Fitting a nanobody to a thioredoxin family protein

A protein surface that mixes charged and nonpolar groups poses a chemical problem: a binder that covers it displaces water and must repay that loss with contacts of its own. The target here, a thioredoxin family protein from Burkholderiaceae, presents such a surface, largely on helices. All structures and effects described are computed rather than measured, with each outcome resting on a model's assessment of the predicted interface.

Target sequence: MRSNYLSATDETFEDIVLKSDVPVLLDFWAPWCSPCLALGRVLDVLLPDYEGKVVLVKVNSDQNPKLCEKHKVRGIPRLSLYRNGTEVELIEERTQGRLERFFDERFG

Starting nanobody: QLQLVESGGGLVQAGGSMRLSCAASGTVIIGSMGWHRQAPGKQRELVAKIYADLTYYDDSVKGRFTISRDNTKNTVYLQMNSLKVEDTAVYYCAARLKAEPGKEYWGQGTQVTVSS

This is the structural model for those sequences.
Amino acid sequence: MRSNYLSATDETFEDIVLKSDVPVLLDFWAPWCSPCLALGRVLDVLLPDYEGKVVLVKVNSDQNPKLCEKHKVRGIPRLSLYRNGTEVELIEERTQGRLERFFDERFG
Amino acid sequence: QLQLVESGGGLVQAGGSMRLSCAASGTVIIGSMGWHRQAPGKQRELVAKIYADLTYYDDSVKGRFTISRDNTKNTVYLQMNSLKVEDTAVYYCAARLKAEPGKEYWGQGTQVTVSS
Repeated sequence: MRSNYLSATDETFEDIVLKSDVPVLLDFWAPWCSPCLALGRVLDVLLPDYEGKVVLVKVNSDQNPKLCEKHKVRGIPRLSLYRNGTEVELIEERTQGRLERFFDERFG
Repeated sequence: QLQLVESGGGLVQAGGSMRLSCAASGTVIIGSMGWHRQAPGKQRELVAKIYADLTYYDDSVKGRFTISRDNTKNTVYLQMNSLKVEDTAVYYCAARLKAEPGKEYWGQGTQVTVSS
């Protein structure tokens, strides 16, 4: 299985997320975080259908403290939707069916 | 507007092989195609999915099943090897249109029965 996402850092966030021409799914994660890896696998299954309509951007929480502070990250995974430079929605869905419905409603 | 026609199901002995086919009709551009299955009393589950060169397999079928697609015919295949009794289910073809990914289209289903 191949993953197709961008990584953002404290230094690249503006260019990758705030200036994005398409909606951004912003995923705060860490390599040691099993629920984050499980969410990543669900997103890998779902997101190819929405190619060109949304982009997945991941932020490693251990390496990007300024972004974690800015977003008030209290736990991971933290998944949200950015549109036109603004964080418009915190996404609490984690299962394939619920996330699929969420994506169909916003990007379908 | 999209029709999916499955074929290839039936009865097979455990350890055997079977190939399912699903042809998509219409003049539309298809995004993903895949196979789901539903065993008696269970929820329908994704078995394998293909989008361009990207493939996904459920852990229970990895190494045994192979999904492939002939884009010139809009046909998806599921090669099932080393079949087990627990693979017994109705198998459904599914597809999404590239232009309207919010709607998933389904075939009628084909029964696969694996006998011990």

Residues are numbered sequentially along each chain, without an antibody numbering scheme. Each replacement is made in the working design, the best so far, which at first is the starting nanobody.

The first design carries Y51I in CDR2, where the binder's Tyr51 rests against target Pro48 and hydrogen bonds to target Glu51. The predicted hold on the target is looser. No reliable pose emerges, but isoleucine has neither the ring nor the hydroxyl, so it probably cannot reproduce those contacts.

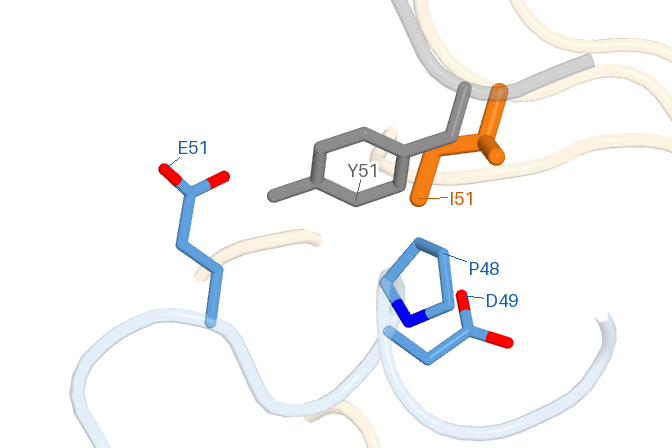
Y51I is shown with the old side chain in gray, the new one in orange, and target Pro48, Asp49 and Glu51 in blue. Each close-up shows one of several predicted models, with close polar atoms joined by dashes; some don't hold up in repeat predictions, and the text doesn't count them.

K49M replaces a CDR2 lysine that forms a salt bridge with target Asp49 and a hydrogen bond to the backbone of target Val45. The modeled complex is greatly destabilized, and its geometry is uncertain. Methionine keeps a long, flexible chain, which suggests that the missing ammonium group is what matters.

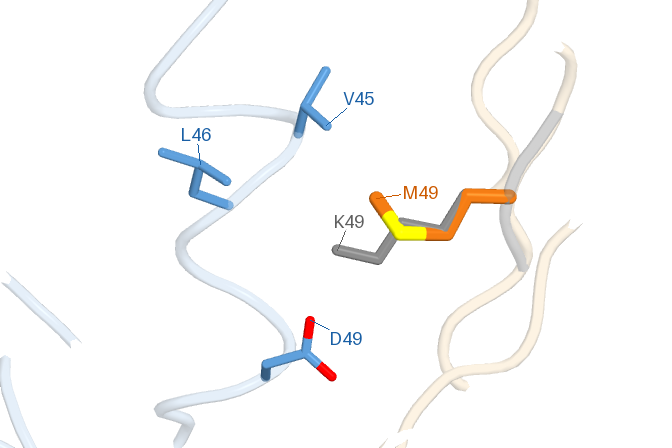
K49M is laid onto the earlier pose beside target Val45, Leu46 and Asp49.

S32T adds a methyl group to the CDR1 serine that hydrogen bonds to target Asp49. This variant is predicted to bind far less tightly than the working design and cannot be placed with confidence. Since threonine retains a hydroxyl, the likely difficulty is its extra bulk.

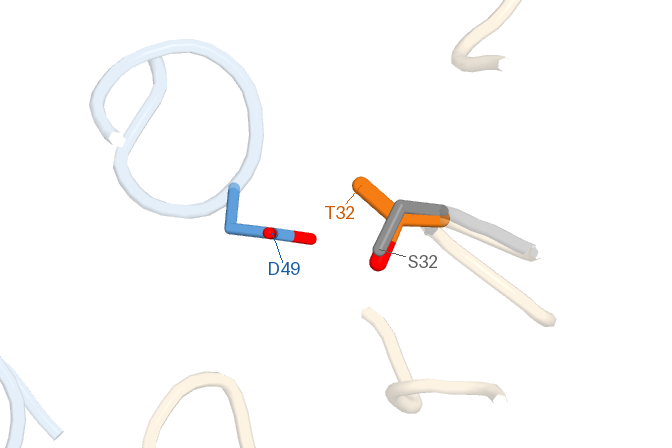
S32T is superimposed on the earlier pose near target Asp49.

D53L replaces a CDR2 aspartate that only grazes target Arg2. The computed hold is about the same, and the replacement is not kept. Leucine makes no lasting contact, and binder Leu54 loses its packing against target Arg2. Position 53 appears to contribute little with either side chain.

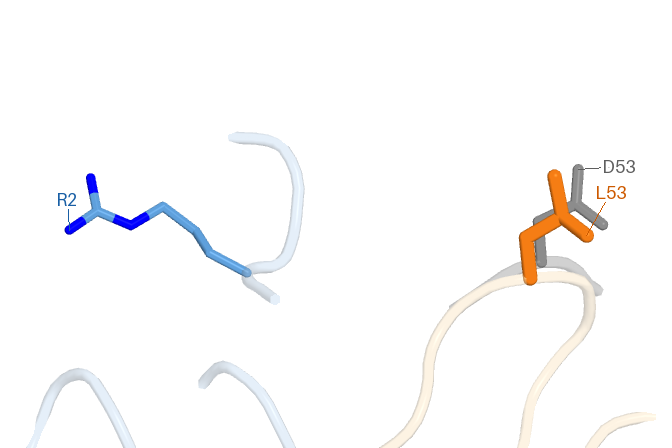
D53L is shown with target Arg2.

Y56S removes the ring of a CDR2 tyrosine that lies against target Val45. When this is modeled, the complex is stabilized, and the variant becomes the working design. Serine still touches Val45 and adds a hydrogen bond to target Gln96. The pose shifts: the binder's framework Leu46 gains a backbone hydrogen bond to Gln96 and packs against target Gly97 and Glu100. In exchange, binder Lys49 loses its bond to the Val45 backbone, and binder Pro101 leaves target Asp49 and Tyr50. The smaller residue probably lets the framework settle closer.

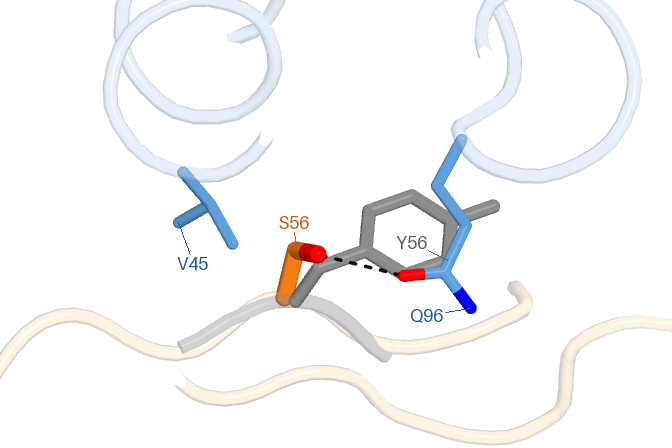
Y56S is shown with target Val45 and Gln96, the old binder laid onto the new pose.

S32D puts a carboxylate in place of the binder hydroxyl that bonds to target Asp49. The predicted hold is far looser, with no dependable pose. Aspartate is larger than serine and would set one negative charge against another, so crowding and repulsion may both contribute.

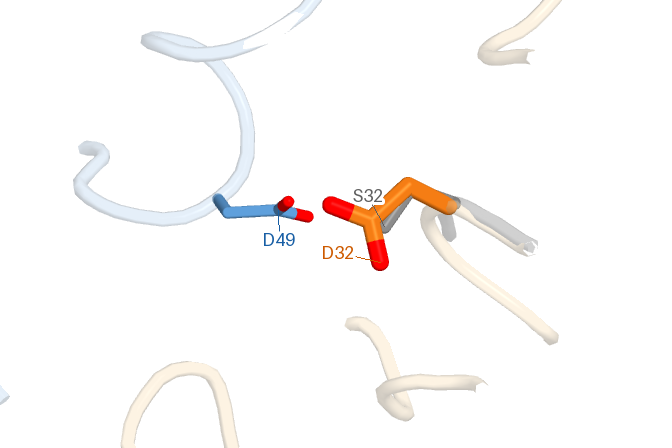
S32D is laid onto the earlier pose near target Asp49.

S56L replaces the binder serine that touches target Val45 and bonds to target Gln96. The modeled complex is destabilized. Leucine packs against target Val42, Val45 and Gln96, and binder Ser32 gains a backbone bond to target Asp49, but binder Leu46 loses the contacts it acquired with Y56S. Added local packing seems not to compensate for a poorer framework fit.

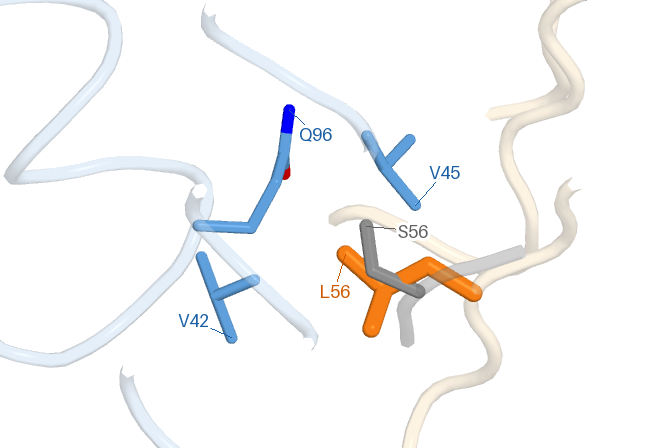
S56L is shown among target Val42, Val45 and Gln96.

E104K reverses the charge of a CDR3 glutamate that sits close to target Glu100. The variant is predicted to bind more tightly and is carried forward. Binder Lys104 forms salt bridges with target Glu100 and Asp104. Elsewhere, binder Pro101 regains target Asp49, while binder Arg96 loses a hydrogen bond to target Tyr50. The likely benefit is twofold, since a single replacement removes a repulsion and supplies an attraction.

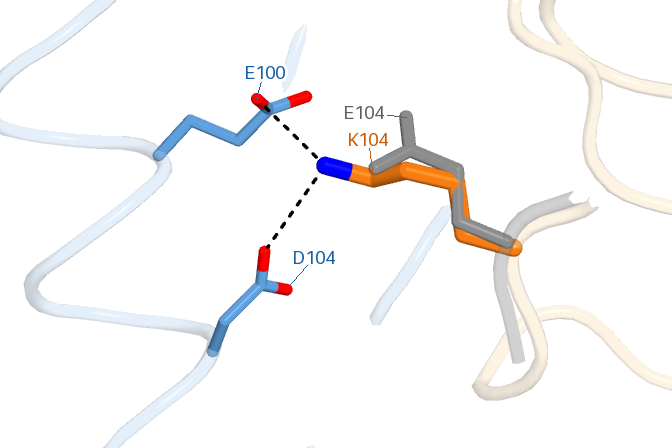
E104K is shown with target Glu100 and Asp104.

D58N converts a CDR2 aspartate, in marginal contact with target Gln96, into its amide. The computed hold becomes far looser. Asparagine touches Gln96 just as lightly, yet the backbones of binder Leu46 and Tyr57 both lose their hydrogen bonds to that residue. The direct contact does not explain so large an effect; the aspartate may help position the nearby backbone.

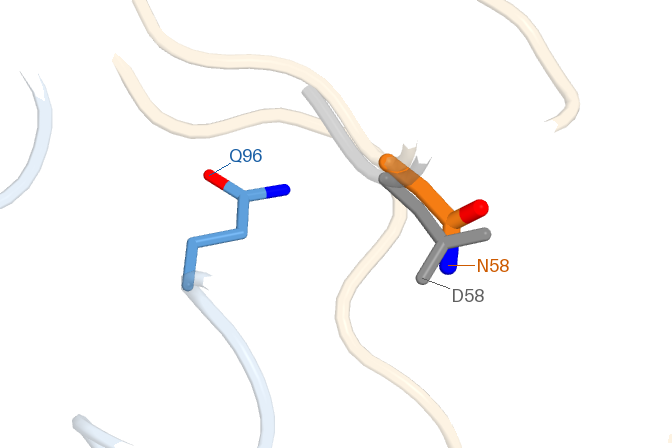
D58N is shown beside target Gln96.

I50M exchanges a CDR2 isoleucine that just brushes target Val45 for an unbranched residue. The modeled complex is essentially unaffected, and the working design keeps isoleucine. Methionine makes the same faint contact, suggesting that either nonpolar side chain serves here.

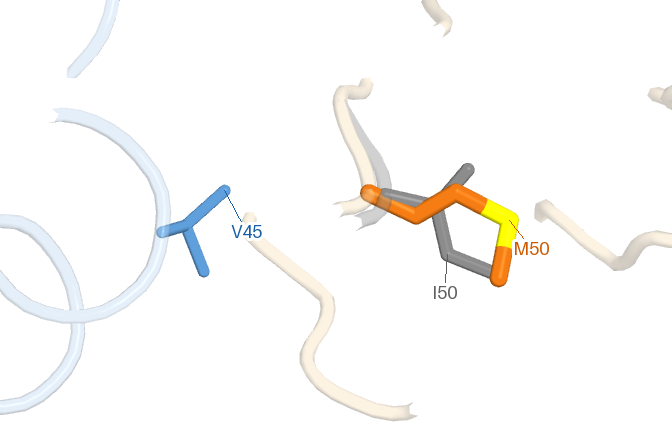
I50M is shown near target Val45.

L54E introduces an acid where a CDR2 leucine now lies against target Arg2 and Asp44. This design is expected to bind far less tightly than the working design. Glutamate only skims target Met1, Arg2 and Val45, and forms no salt bridge with the arginine. It probably sacrifices the leucine's packing while bringing negative charge too near Asp44.

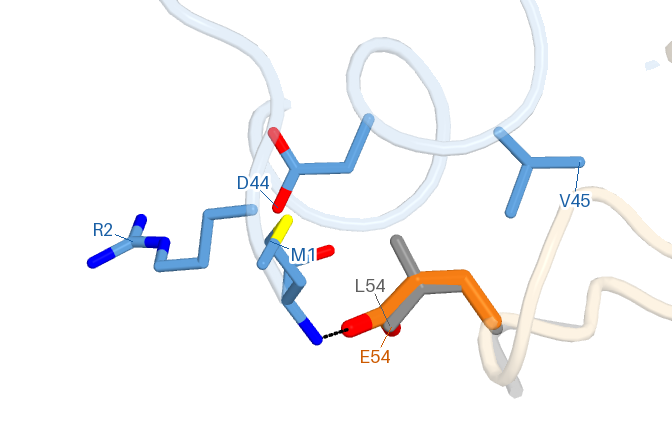
L54E is shown with target Met1, Arg2, Asp44 and Val45.

S56F places a ring at binder position 56, where serine contacts target Val45 and hydrogen bonds to target Gln96. The predicted hold is looser. Phenylalanine packs against Gln96, and binder Leu54 and Pro101 gain some packing. However, binder Leu46 and Val47 lose their backbone bonds to Gln96, and that leucine also parts from target Glu100. Tyrosine, leucine and phenylalanine all trail serine, which points to a preference for a small polar residue.

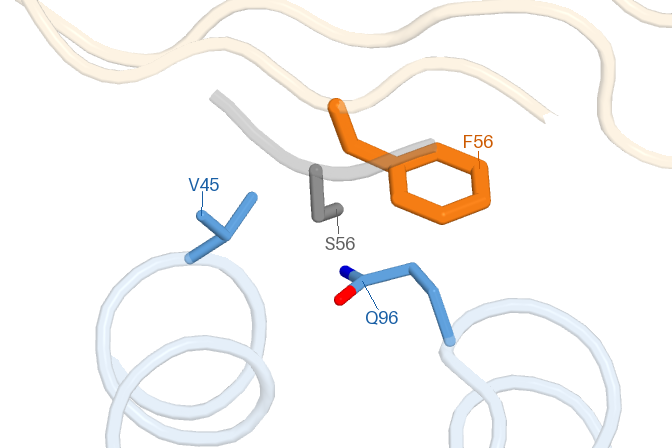
S56F is shown beside target Val45 and Gln96.

A52E introduces an acid in place of a CDR2 alanine that has no persistent contact with the target. When it is modeled, the complex is greatly stabilized, and the replacement joins the working design. Binder Glu52 forms a salt bridge with target Arg2. In CDR3, Pro101 moves from target Asp49 to target Tyr50 and Lys53, and Gly102 makes a backbone-to-backbone hydrogen bond with Asp49. The new ion pair probably drives the gain. Comparison with L54E suggests that an acid helps in this loop when it is placed to pair with the arginine.

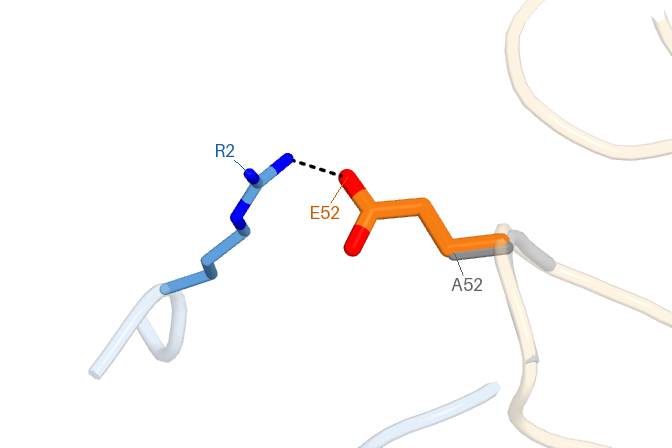
A52E is shown with target Arg2.

E52N replaces that binder glutamate, paired with target Arg2, by a shorter, neutral residue. The variant is predicted to bind less tightly than the working design. Asparagine finds no steady partner, and binder Pro101 loses target Tyr50 and Lys53. Neither alanine nor asparagine engages the arginine, so the position seems to need glutamate's charge, its reach, or both.

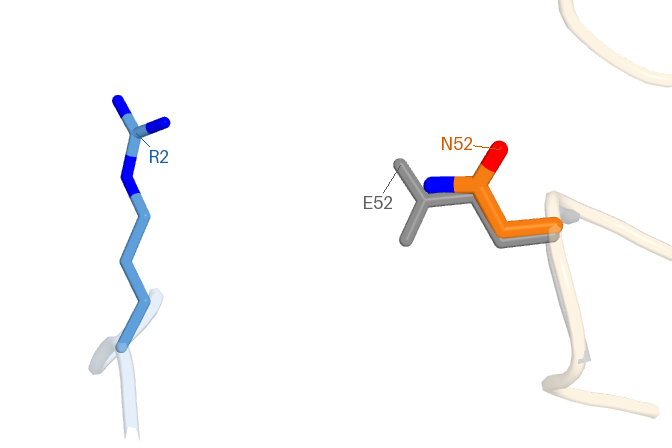
E52N is shown near target Arg2.

S32N substitutes an amide for the binder hydroxyl bonded to target Asp49. The computed hold is far looser. Asparagine keeps a hydrogen bond to Asp49, packs against it and also bonds to the backbone of target Val45. Meanwhile, binder Arg96 loses its salt bridge with target Glu100, and binder Ser56 and Pro101 lose packing against target Gln96 and Tyr50, respectively. As with threonine and aspartate, the likely problem is size: making room here appears to disturb contacts elsewhere.

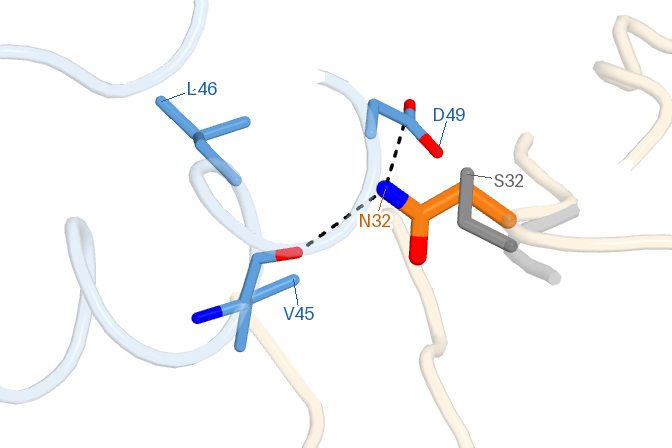
S32N is shown among target Val45, Leu46 and Asp49.

K49V shortens the binder lysine, which now lies along target Val45 and Leu46 and forms salt bridges with target Asp49 and Glu100. The modeled complex is destabilized. Valine retains only the Val45 contact, and binder Ser56 loses packing against target Gln96. New hydrogen bonds, from the binder's Ser32 backbone to target Asp49 and from its Arg96 to target Tyr50, do not offset the loss. As with methionine, the missing positive charge is the probable cause.

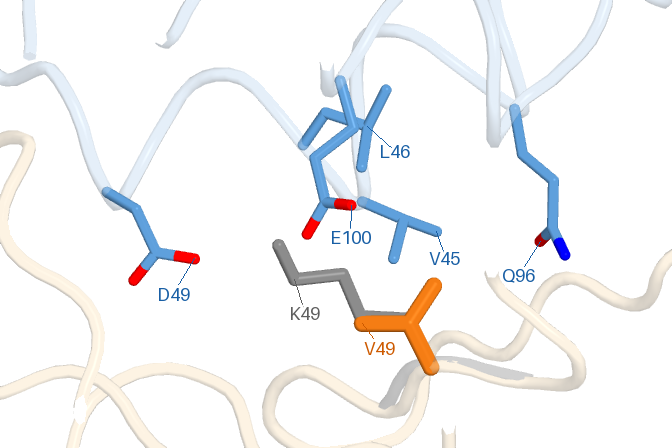
K49V is shown with target Val45, Leu46, Asp49, Gln96 and Glu100.

The best design overall is Y56S+E104K+A52E. It has a confidently modeled interface and is predicted to bind far more tightly than the starting nanobody.

Final sequence: QLQLVESGGGLVQAGGSMRLSCAASGTVIIGSMGWHRQAPGKQRELVAKIYEDLTSYDDSVKGRFTISRDNTKNTVYLQMNSLKVEDTAVYYCAARLKAEPGKKYWGQGTQVTVSS

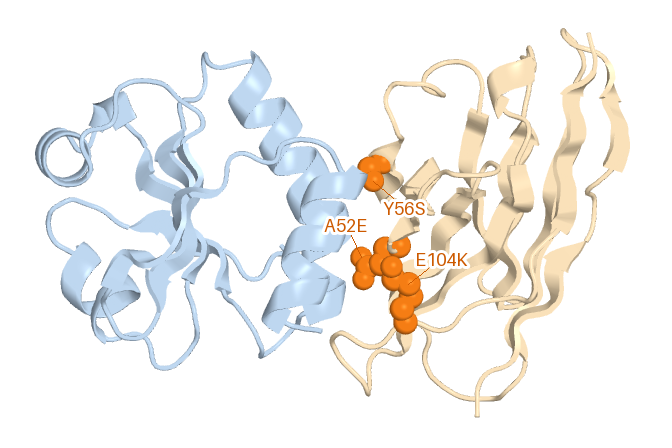
The whole final complex has the target in pale blue and the binder in pale orange, with the side chains of Y56S+E104K+A52E as orange spheres.

The predictions favor a binder that matches this target's charges locally. Binder Lys49, Arg96 and Lys104 supply positive charge to the acidic cluster of target Asp49, Glu100 and Asp104, while binder Glu52 pairs with target Arg2. Packing comes from an aromatic Tyr51 on the binder against target Val45 and Pro48, a nonpolar Leu54 against target Asp44, and binder Pro101 against target Tyr50 and Lys53.

They also favor serine at binder positions 32 and 56, where small hydroxyl side chains bond to target Asp49 and Gln96, respectively. The backbones of binder Leu46, Val47 and Tyr57 hold Gln96 as well, an arrangement that binder Asp58 may support indirectly. Binder positions 50 and 53 tolerate the one replacement tried at each. The changes to avoid in the binder are added bulk at 32 or 56, loss of the tyrosine at 51, loss of charge at 49, 52 or 58, and an acid at 54 or 104. In these models, a side chain's extra contacts are worth having only when the rest of the interface can accommodate them.